# Reading a Nanobody Interface, One Trial at a Time

Target, the YbaK/aminoacyl-tRNA synthetase-associated domain-containing protein from Bacillota: MNKTEIYQYLTENNIWYEITKHEAVYNMEELKAVELPYPEWDAKNLFVRDDKKRNYYLITVKGEKRVDLKEFRKQNGLRNLSFASEADLMEYMRLTPGAVSPLGLLNDPEHQVQFYLDAELAGNKIGVHPNDNTATVWMETDDLIKLIQNNGNEVHVVNI

Binder, a nanobody (VHH) and the first incumbent: QVQLVESGGGLVQAGGSLRLSCTASGRTSDISVMAWFRQAPGKERDRVSAIILFLNATWYHDSVKGRFTISRDNAKNTVYLQMNSLKPEDTAVYYCAAKLPFRPNGVPREYYWGQGTQVTVSS

Backbone model:
Amino acid sequence: MNKTEIYQYLTENNIWYEITKHEAVYNMEELKAVELPYPEWDAKNLFVRDDKKRNYYLITVKGEKRVDLKEFRKQNGLRNLSFASEADLMEYMRLTPGAVSPLGLLNDPEHQVQFYLDAELAGNKIGVHPNDNTATVWMETDDLIKLIQNNGNEVHVVNI
Amino acid sequence: QVQLVESGGGLVQAGGSLRLSCTASGRTSDISVMAWFRQAPGKERDRVSAIILFLNATWYHDSVKGRFTISRDNAKNTVYLQMNSLKPEDTAVYYCAAKLPFRPNGVPREYYWGQGTQVTVSS
């Protein structure tokens, strides 16, 4: 799904969303320069893999949070983790760097990427890219969880 | 519409325990999240705990983690907040809140609020 297909999908599912258009951004620091309607709910997304390159995870937290991958993997009973490659990102989610988003899990036809969401975001808004780093989509976190569950991906809402 | 009624507040000594209850009525099958907020005098209303009903996932603010436990009883449409090891800084009005599924006309979902229950922790 590209940006337009994401908007159409959200509309068809009767999901509230709001769009902030901006120049292409590649990290949270560049996004801070953009005037955002809900800056505290902008999310950071980490695409990681285990040391066997067999399991892939998308970790989503509030943008100002730092994620300690060693603690994360211990708390969740996982193997050692490292960032997945740009080739992995294209293979599993059809995304380029800078556009990493939980909405990219809708492009995972085999449901291989597991979604880990920080429980702090539950019951709140979330800002994520619509698979395109020239916009931020604001939606209800709980609707995002349901979309990803309905796509067939394994979803974990835990403290991160 | 959903209505939320809190109970279980009161006066307790520091180190004590209280259990708050929140009973939901109305269109309760559509609730996605129930949460406890608290508001001390002169402060903003802050979320202290939440439960995502369809996942049974829970969240706690760092200030209450390890001391407070959120749980639910689906048969009674009731969510509880067990508050242990209470401190004077836990003194606040505690509000139950529920996140409803859909609001038409493209607006974000809003919390529905109970009327609140006073918790006072004496030193």

## The site

Residues are numbered sequentially along each chain. Every structure and every outcome here is computed by a model, not measured at a bench.

The target's site mixes three kinds of surface. Acidic residues E140, D142 and D143 sit near its middle. Greasy and small residues, among them V155, V157, I145 and A122, offer places for nonpolar side chains. At one edge, the loop residues N14, I15 and W16 lie near the strand residue K125.

In the starting binder, CDR2 places F54 against I145 and K146, L55 and A57 against V157, and W59 against A119 and E120. In CDR3, K99 and R109 pair with target acids, F102 touches N14, and P108 rests on W16 and K125. CDR1 adds S32, which hydrogen-bonds to D142, and V33, which touches G123.

## CDR2 and CDR3 across the strands and helix

Trial 1. How should the variant with A57F and K99N rank against the incumbent? In CDR2, A57 touches V157. In CDR3, the K99 side chain hydrogen-bonds to the backbone of G123 and forms a salt bridge with E140.

Result: Far below it, by prediction. The model finds no placement it trusts, so no new contacts can be read. N99 has no charge to pair with E140, which may contribute, but the bulkier F57 arrives at the same time and the two are not separated. The incumbent stays.

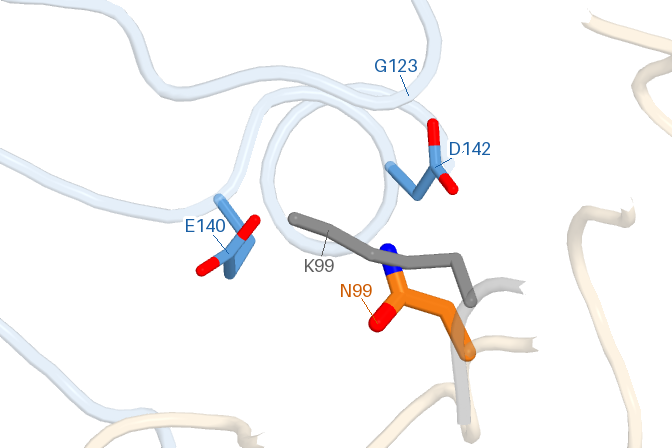
Close-up of K99N with target residues G123, E140 and D142; the old side chain is gray, the new one orange and the target's residues blue. Dashes in these pictures mark polar contacts in a single prediction; some don't hold up in repeat predictions, and the text doesn't count them.

Trial 2. In which direction do F54N and F102K push binding? F54 in CDR2 lies against I145 and K146, while F102 in CDR3 touches N14.

Result: Strongly downward, the model predicts. The pose is too uncertain to show what either new residue does. A likely factor is that N54 is small and polar where an aromatic ring had covered I145, though F102K may share the blame. Neither change is kept.

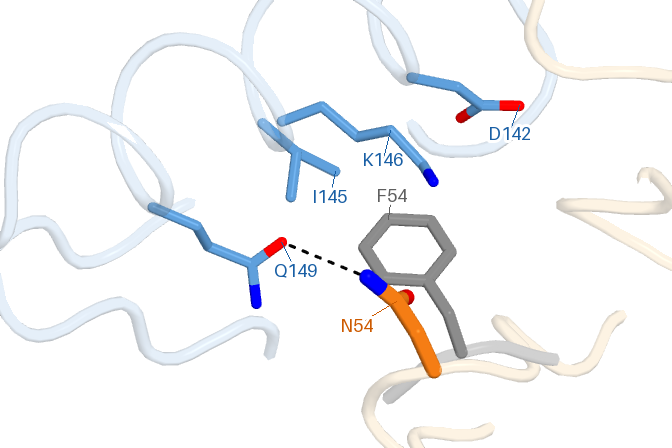
Close-up of F54N with target residues D142, I145, K146 and Q149.

Trial 3. Is binding to the target lower or higher after L55R and K99L? L55 sits against V157, and K99 holds its salt bridge to E140 and its hydrogen bond to the G123 backbone.

Result: Much lower, as predicted. Again the model has no reliable pose to offer. L99 is nonpolar and cannot replace the salt bridge, which plausibly hurts; R55 also brings a charge to a greasy spot, so the cause stays shared. The incumbent is unchanged.

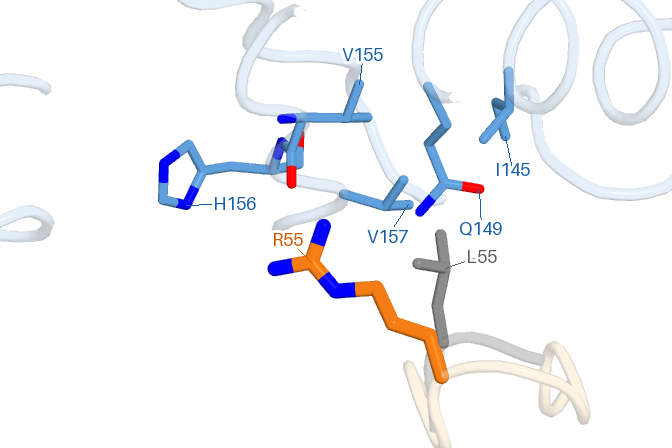
Close-up of L55R, laid onto the earlier design's pose, with target residues I145, Q149, V155, H156 and V157.

Trial 4. Do A57Y and Y111F make this a better binder? A57 touches V157, and the Y111 side chain hydrogen-bonds to the backbone of G123.

Result: No, a far worse one in the model's estimate. The predicted complex is not dependable enough to list contacts. F111 lacks the hydroxyl that tyrosine uses for hydrogen bonding, and Y57 is much larger than alanine; either could matter. Both changes are dropped.

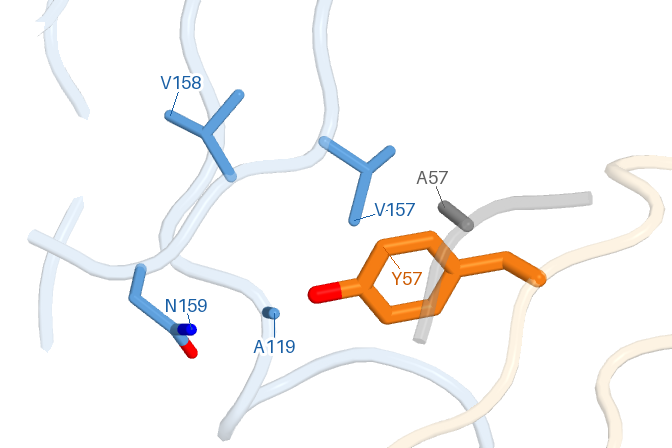
Close-up of A57Y with target residues A119, V157, V158 and N159.

## T58, the CDR3 tip and their neighbors

Trial 5. How should the variant with T58F and V107E rank against the incumbent? T58 in CDR2 only grazes A119 and N159, and V107 in CDR3 only grazes W16.

Result: About level, by prediction. The backbone of F58 now hydrogen-bonds to N159, while E107 still makes just slight contact with W16. Since neither original side chain is firmly engaged, there is probably little to lose. A level result does not replace the incumbent.

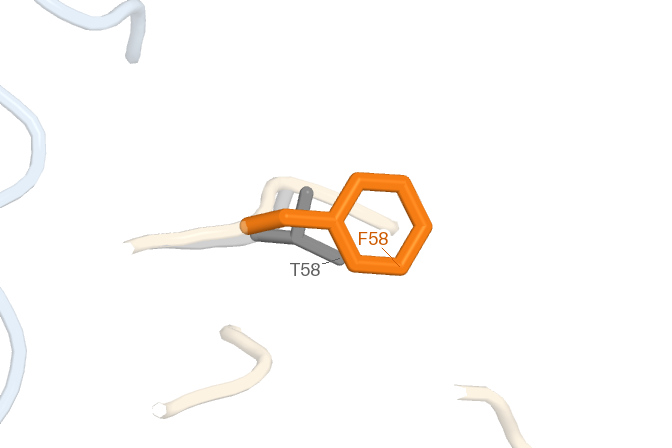
Close-up of T58F, with no target residue close enough to be drawn.

Trial 6. In which direction do L55R and R109G push binding? L55 touches V157. R109 lies against E140, hydrogen-bonds to it through its backbone, and forms a salt bridge with D143.

Result: Far downward, on the model's reckoning. No trustworthy pose emerges. G109 has no side chain to answer the target's acids, a probable cost, but L55R is present too and the pair cannot be untangled. The incumbent stays.

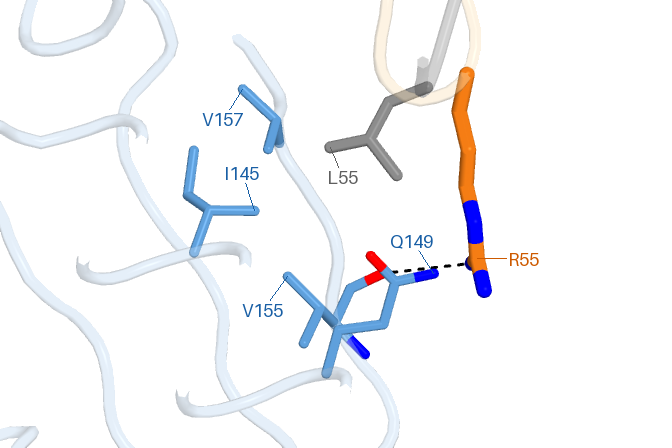
Close-up of L55R with target residues I145, Q149, V155 and V157.

Trial 7. Is binding lower or higher after F54Y and F102E? F54 rests on I145 and K146, and F102 on N14.

Result: Lower, the prediction says. Y54 keeps I145 and gains both contact and a hydrogen bond with D142, yet E102 holds nothing on the target steadily. The lost contact with N14 may outweigh the gain at D142, though the trial does not isolate it. Neither change goes forward.

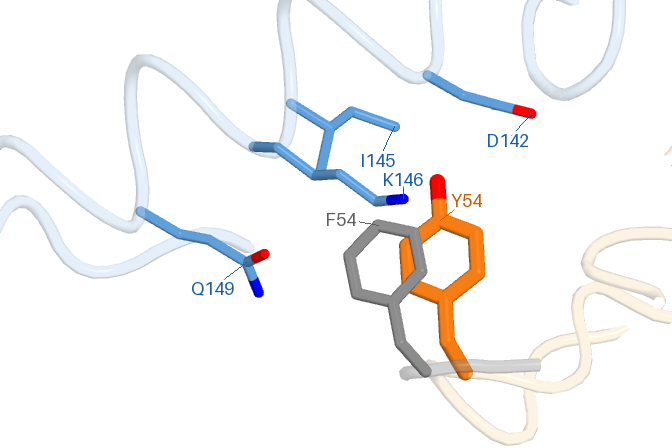
Close-up of F54Y with target residues D142, I145, K146 and Q149.

Trial 8. Do T58N and G106R make this a better binder? T58 grazes A119 and N159, and G106 in CDR3 grazes W16.

Result: No, a worse one, as modeled. N58 behaves much like T58. R106 reaches T11, N14 and I15, and L55 picks up I145, but S32 loses its hydrogen bond to D142, V33 leaves G123 and A57 leaves V157. Perhaps the large arginine, in place of glycine, disturbs the fit elsewhere. The incumbent is retained.

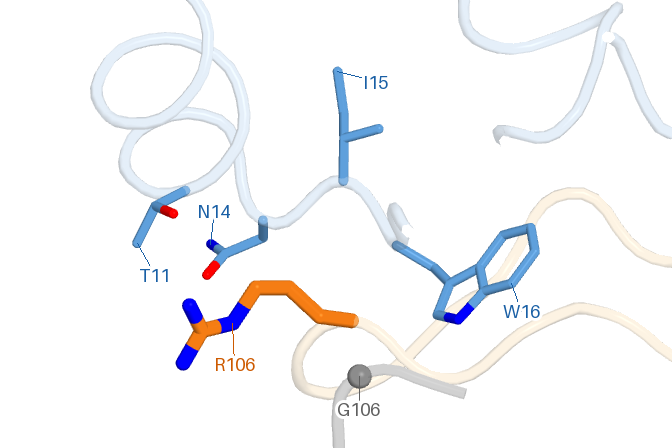
Close-up of G106R, with the old binder laid onto the new pose, and target residues T11, N14, I15 and W16.

## The A122 contact and the CDR3 arm

Trial 9. How should the variant with I52P and F102M rank against the incumbent? I52 in CDR2 sits on A122, and F102 touches N14.

Result: Below it, by prediction. P52 has only a faint hold on A122. M102 now touches W16, K125 and E140, with a backbone hydrogen bond to E140, and P104 reaches N14, I15 and W16. Against that, S32 loses D142, P108 loses W16 and R109 loses its backbone bond to E140. The new contacts seem partly to replace old ones rather than add to them. Both changes are set aside.

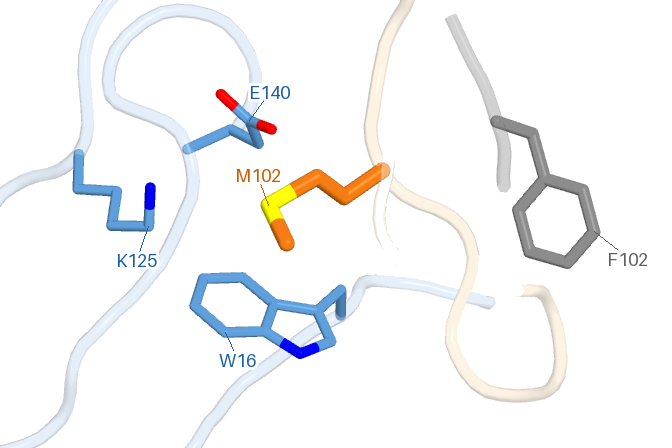
Close-up of F102M, with the old binder laid onto the new pose, and target residues W16, K125 and E140.

Trial 10. In which direction do F54D and P108K push binding? F54 covers I145 and K146, while P108 rests on W16 and K125.

Result: Sharply downward, the model expects. It cannot place the variant with confidence. K108 would bring a positive charge near the target's own K125, a plausible penalty, but F54D also gives up an aromatic ring, so the cause is open. The incumbent holds.

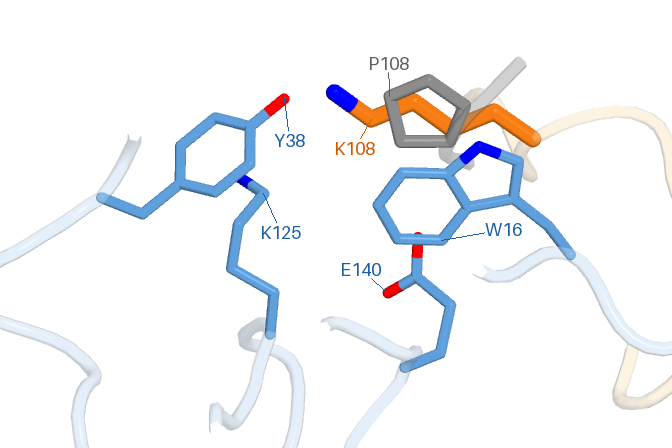
Close-up of P108K with target residues W16, Y38, K125 and E140.

Trial 11. Is binding lower or higher after V33I and F54Y? V33 in CDR1 touches G123, and F54 touches I145 and K146.

Result: Neither; the prediction is essentially the same. I33 moves to A122. Y54 touches I145 and D142 and hydrogen-bonds to D142, N105 gains N14, and S32 loses its bond to D142. Tyrosine keeps the aromatic ring, which may be why little changes. The incumbent remains.

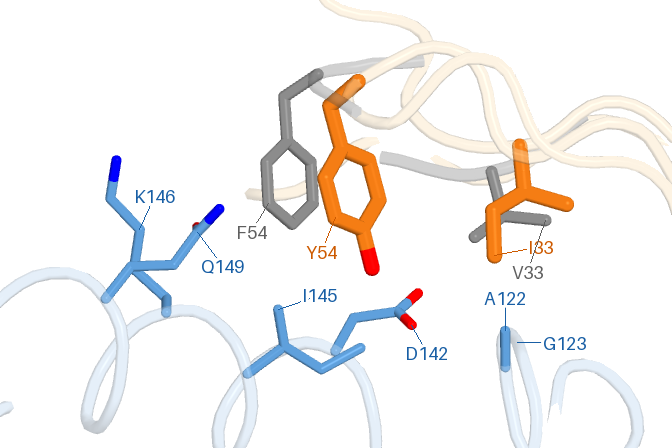
Close-up of F54Y and V33I with target residues A122, G123, D142, I145, K146 and Q149.

## CDR2 along the V155 to V157 strand

Trial 12. Do L55Q and V107F make this a better binder? L55 touches V157, and V107 grazes W16.

Result: Yes, a better one, by prediction. The Q55 side chain hydrogen-bonds to the backbone of V155 and V157, and F54 spreads onto both valines, though it leaves K146. S32 touches D142, while R109 loses its contact and backbone bond with E140. Glutamine is polar but uncharged, which plausibly suits exposed strand backbone. F107 makes no steady contact, so its share is unknown. Both changes carry forward in the new incumbent.

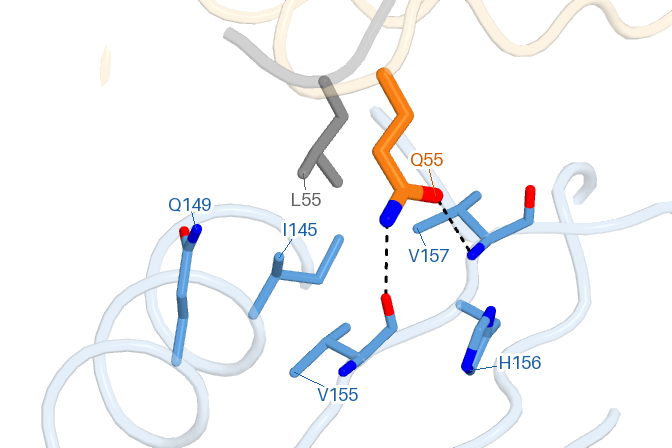
Close-up of L55Q with target residues I145, Q149, V155, H156 and V157.

Trial 13. How should the variant with F54Q and A57W rank against this new incumbent? F54 now touches I145, Q149, V155 and V157, and A57 still touches V157.

Result: Far below it, the model predicts. The pose is again too doubtful to interpret. W57 is far bulkier than alanine and may not fit, yet Q54 also loses the ring, and the trial cannot apportion the loss. The incumbent stays.

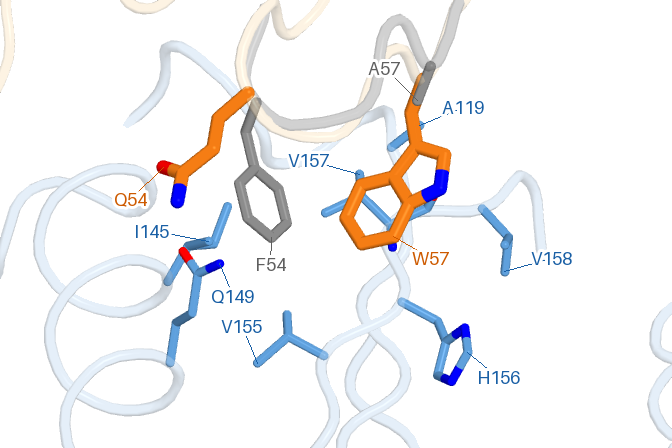
Close-up of F54Q and A57W, laid onto the earlier design's pose, with target residues A119, I145, Q149, V155, H156, V157 and V158.

## The CDR3 arm near W16 and N14

Trial 14. In which direction do P101S and P108Y push binding? P101 grazes D143 and K146, and P108 has no lasting contact in this incumbent.

Result: Upward, in the model's prediction. Y108 touches W16, K125 and E140, while S101 only grazes K146. F54 gains D142, and Q55 touches I145 and hydrogen-bonds to Q149; S32 loses D142 and V33 loses G123. An aromatic ring beside W16 is a reasonable source of the gain, though P101S comes with it. Both changes join the incumbent.

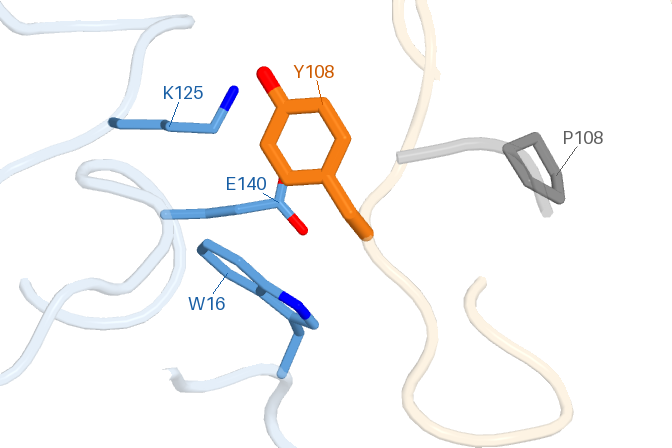
Close-up of P108Y, with the old binder laid onto the new pose, and target residues W16, K125 and E140.

Trial 15. Is binding lower or higher after F102Y and N105P? F102 touches nothing steadily in this incumbent, and N105 only grazes N14.

Result: Neither; the two are predicted to be about equal. Y102 also stays without steady contact. P105 settles against N14, and the backbone of G106 hydrogen-bonds to the backbone of N14. These local gains apparently add little overall. The incumbent is kept.

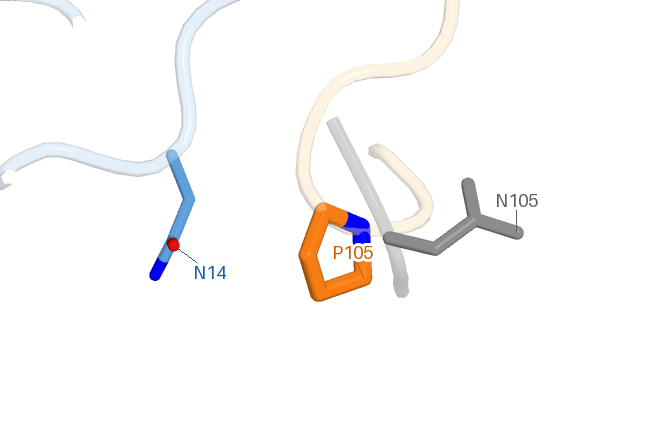
Close-up of N105P with target residue N14.

Trial 16. Do R103P and Y108P make this a better binder? R103 hydrogen-bonds to N14 through its backbone and forms salt bridges with E140 and D143. Y108 touches W16, K125 and E140.

Result: No, it is predicted to be no different. P103 makes no steady contact, and P108 keeps only W16. Q55 loses Q149, and R109 loses its salt bridge with E140. K99 gains contact with G123, and P104 reaches N14 and I15, which may offset part of the loss, but the contacts do not fully explain a level result. The incumbent stands.

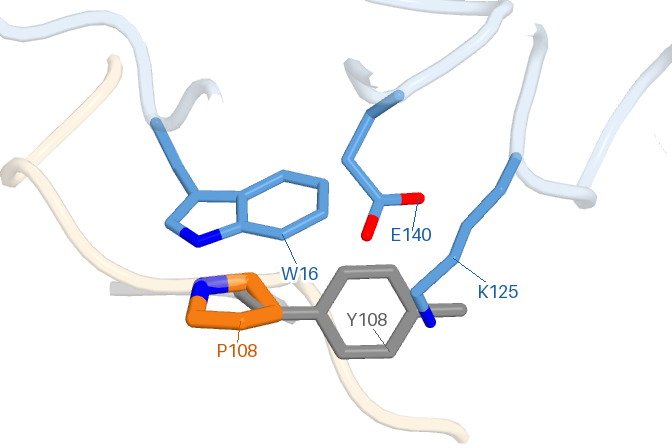
Close-up of Y108P with target residues W16, K125 and E140.

## The assembled interface

The overall best is the design from trial 14, which carries L55Q, P101S, V107F and P108Y and is predicted to bind far better than the starting binder: QVQLVESGGGLVQAGGSLRLSCTASGRTSDISVMAWFRQAPGKERDRVSAIILFQNATWYHDSVKGRFTISRDNAKNTVYLQMNSLKPEDTAVYYCAAKLSFRPNGFYREYYWGQGTQVTVSS

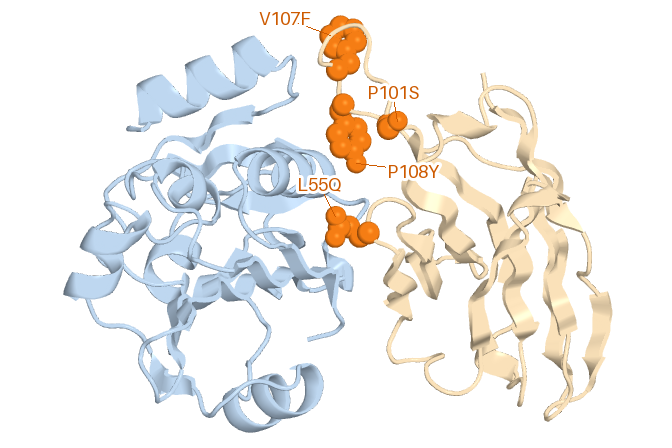
The whole final complex, with the target pale blue, the binder pale orange and the side chains that differ from the start as orange spheres.

## What this target wants from a binder

The predictions favor a CDR2 that is aromatic at 54, polar but uncharged at 55, and small at 57. F54 covers I145 and its neighbors; tyrosine holds level in one pair and falls in another, while N, D and Q appear only in pairs that drop far. At 55, glutamine arrives with a gain, and arginine twice with a large loss. At 57, F, Y and W all accompany large losses. Each of these changes has a partner, so the pattern is suggestive, not proven.

In CDR3, the predictions favor positive charge at 99 and 109, facing E140 and D143, and the tyrosine hydroxyl at 111, near G123. Every change at these positions sits in a pair that falls far. R103 also meets those acids, yet it can become proline alongside Y108P at no predicted cost, so not every salt bridge looks essential.

Near W16, position 108 accepts tyrosine or proline; lysine, close to K125, is a poor bet, though it is tested only beside F54D. Around N14, glycine at 106 looks safer than arginine, and K, E and M at 102 all appear in weaker designs. I52 seems worth keeping on A122, since proline there comes with a loss. R47 and W59 also hold the interface, but no trial tests them.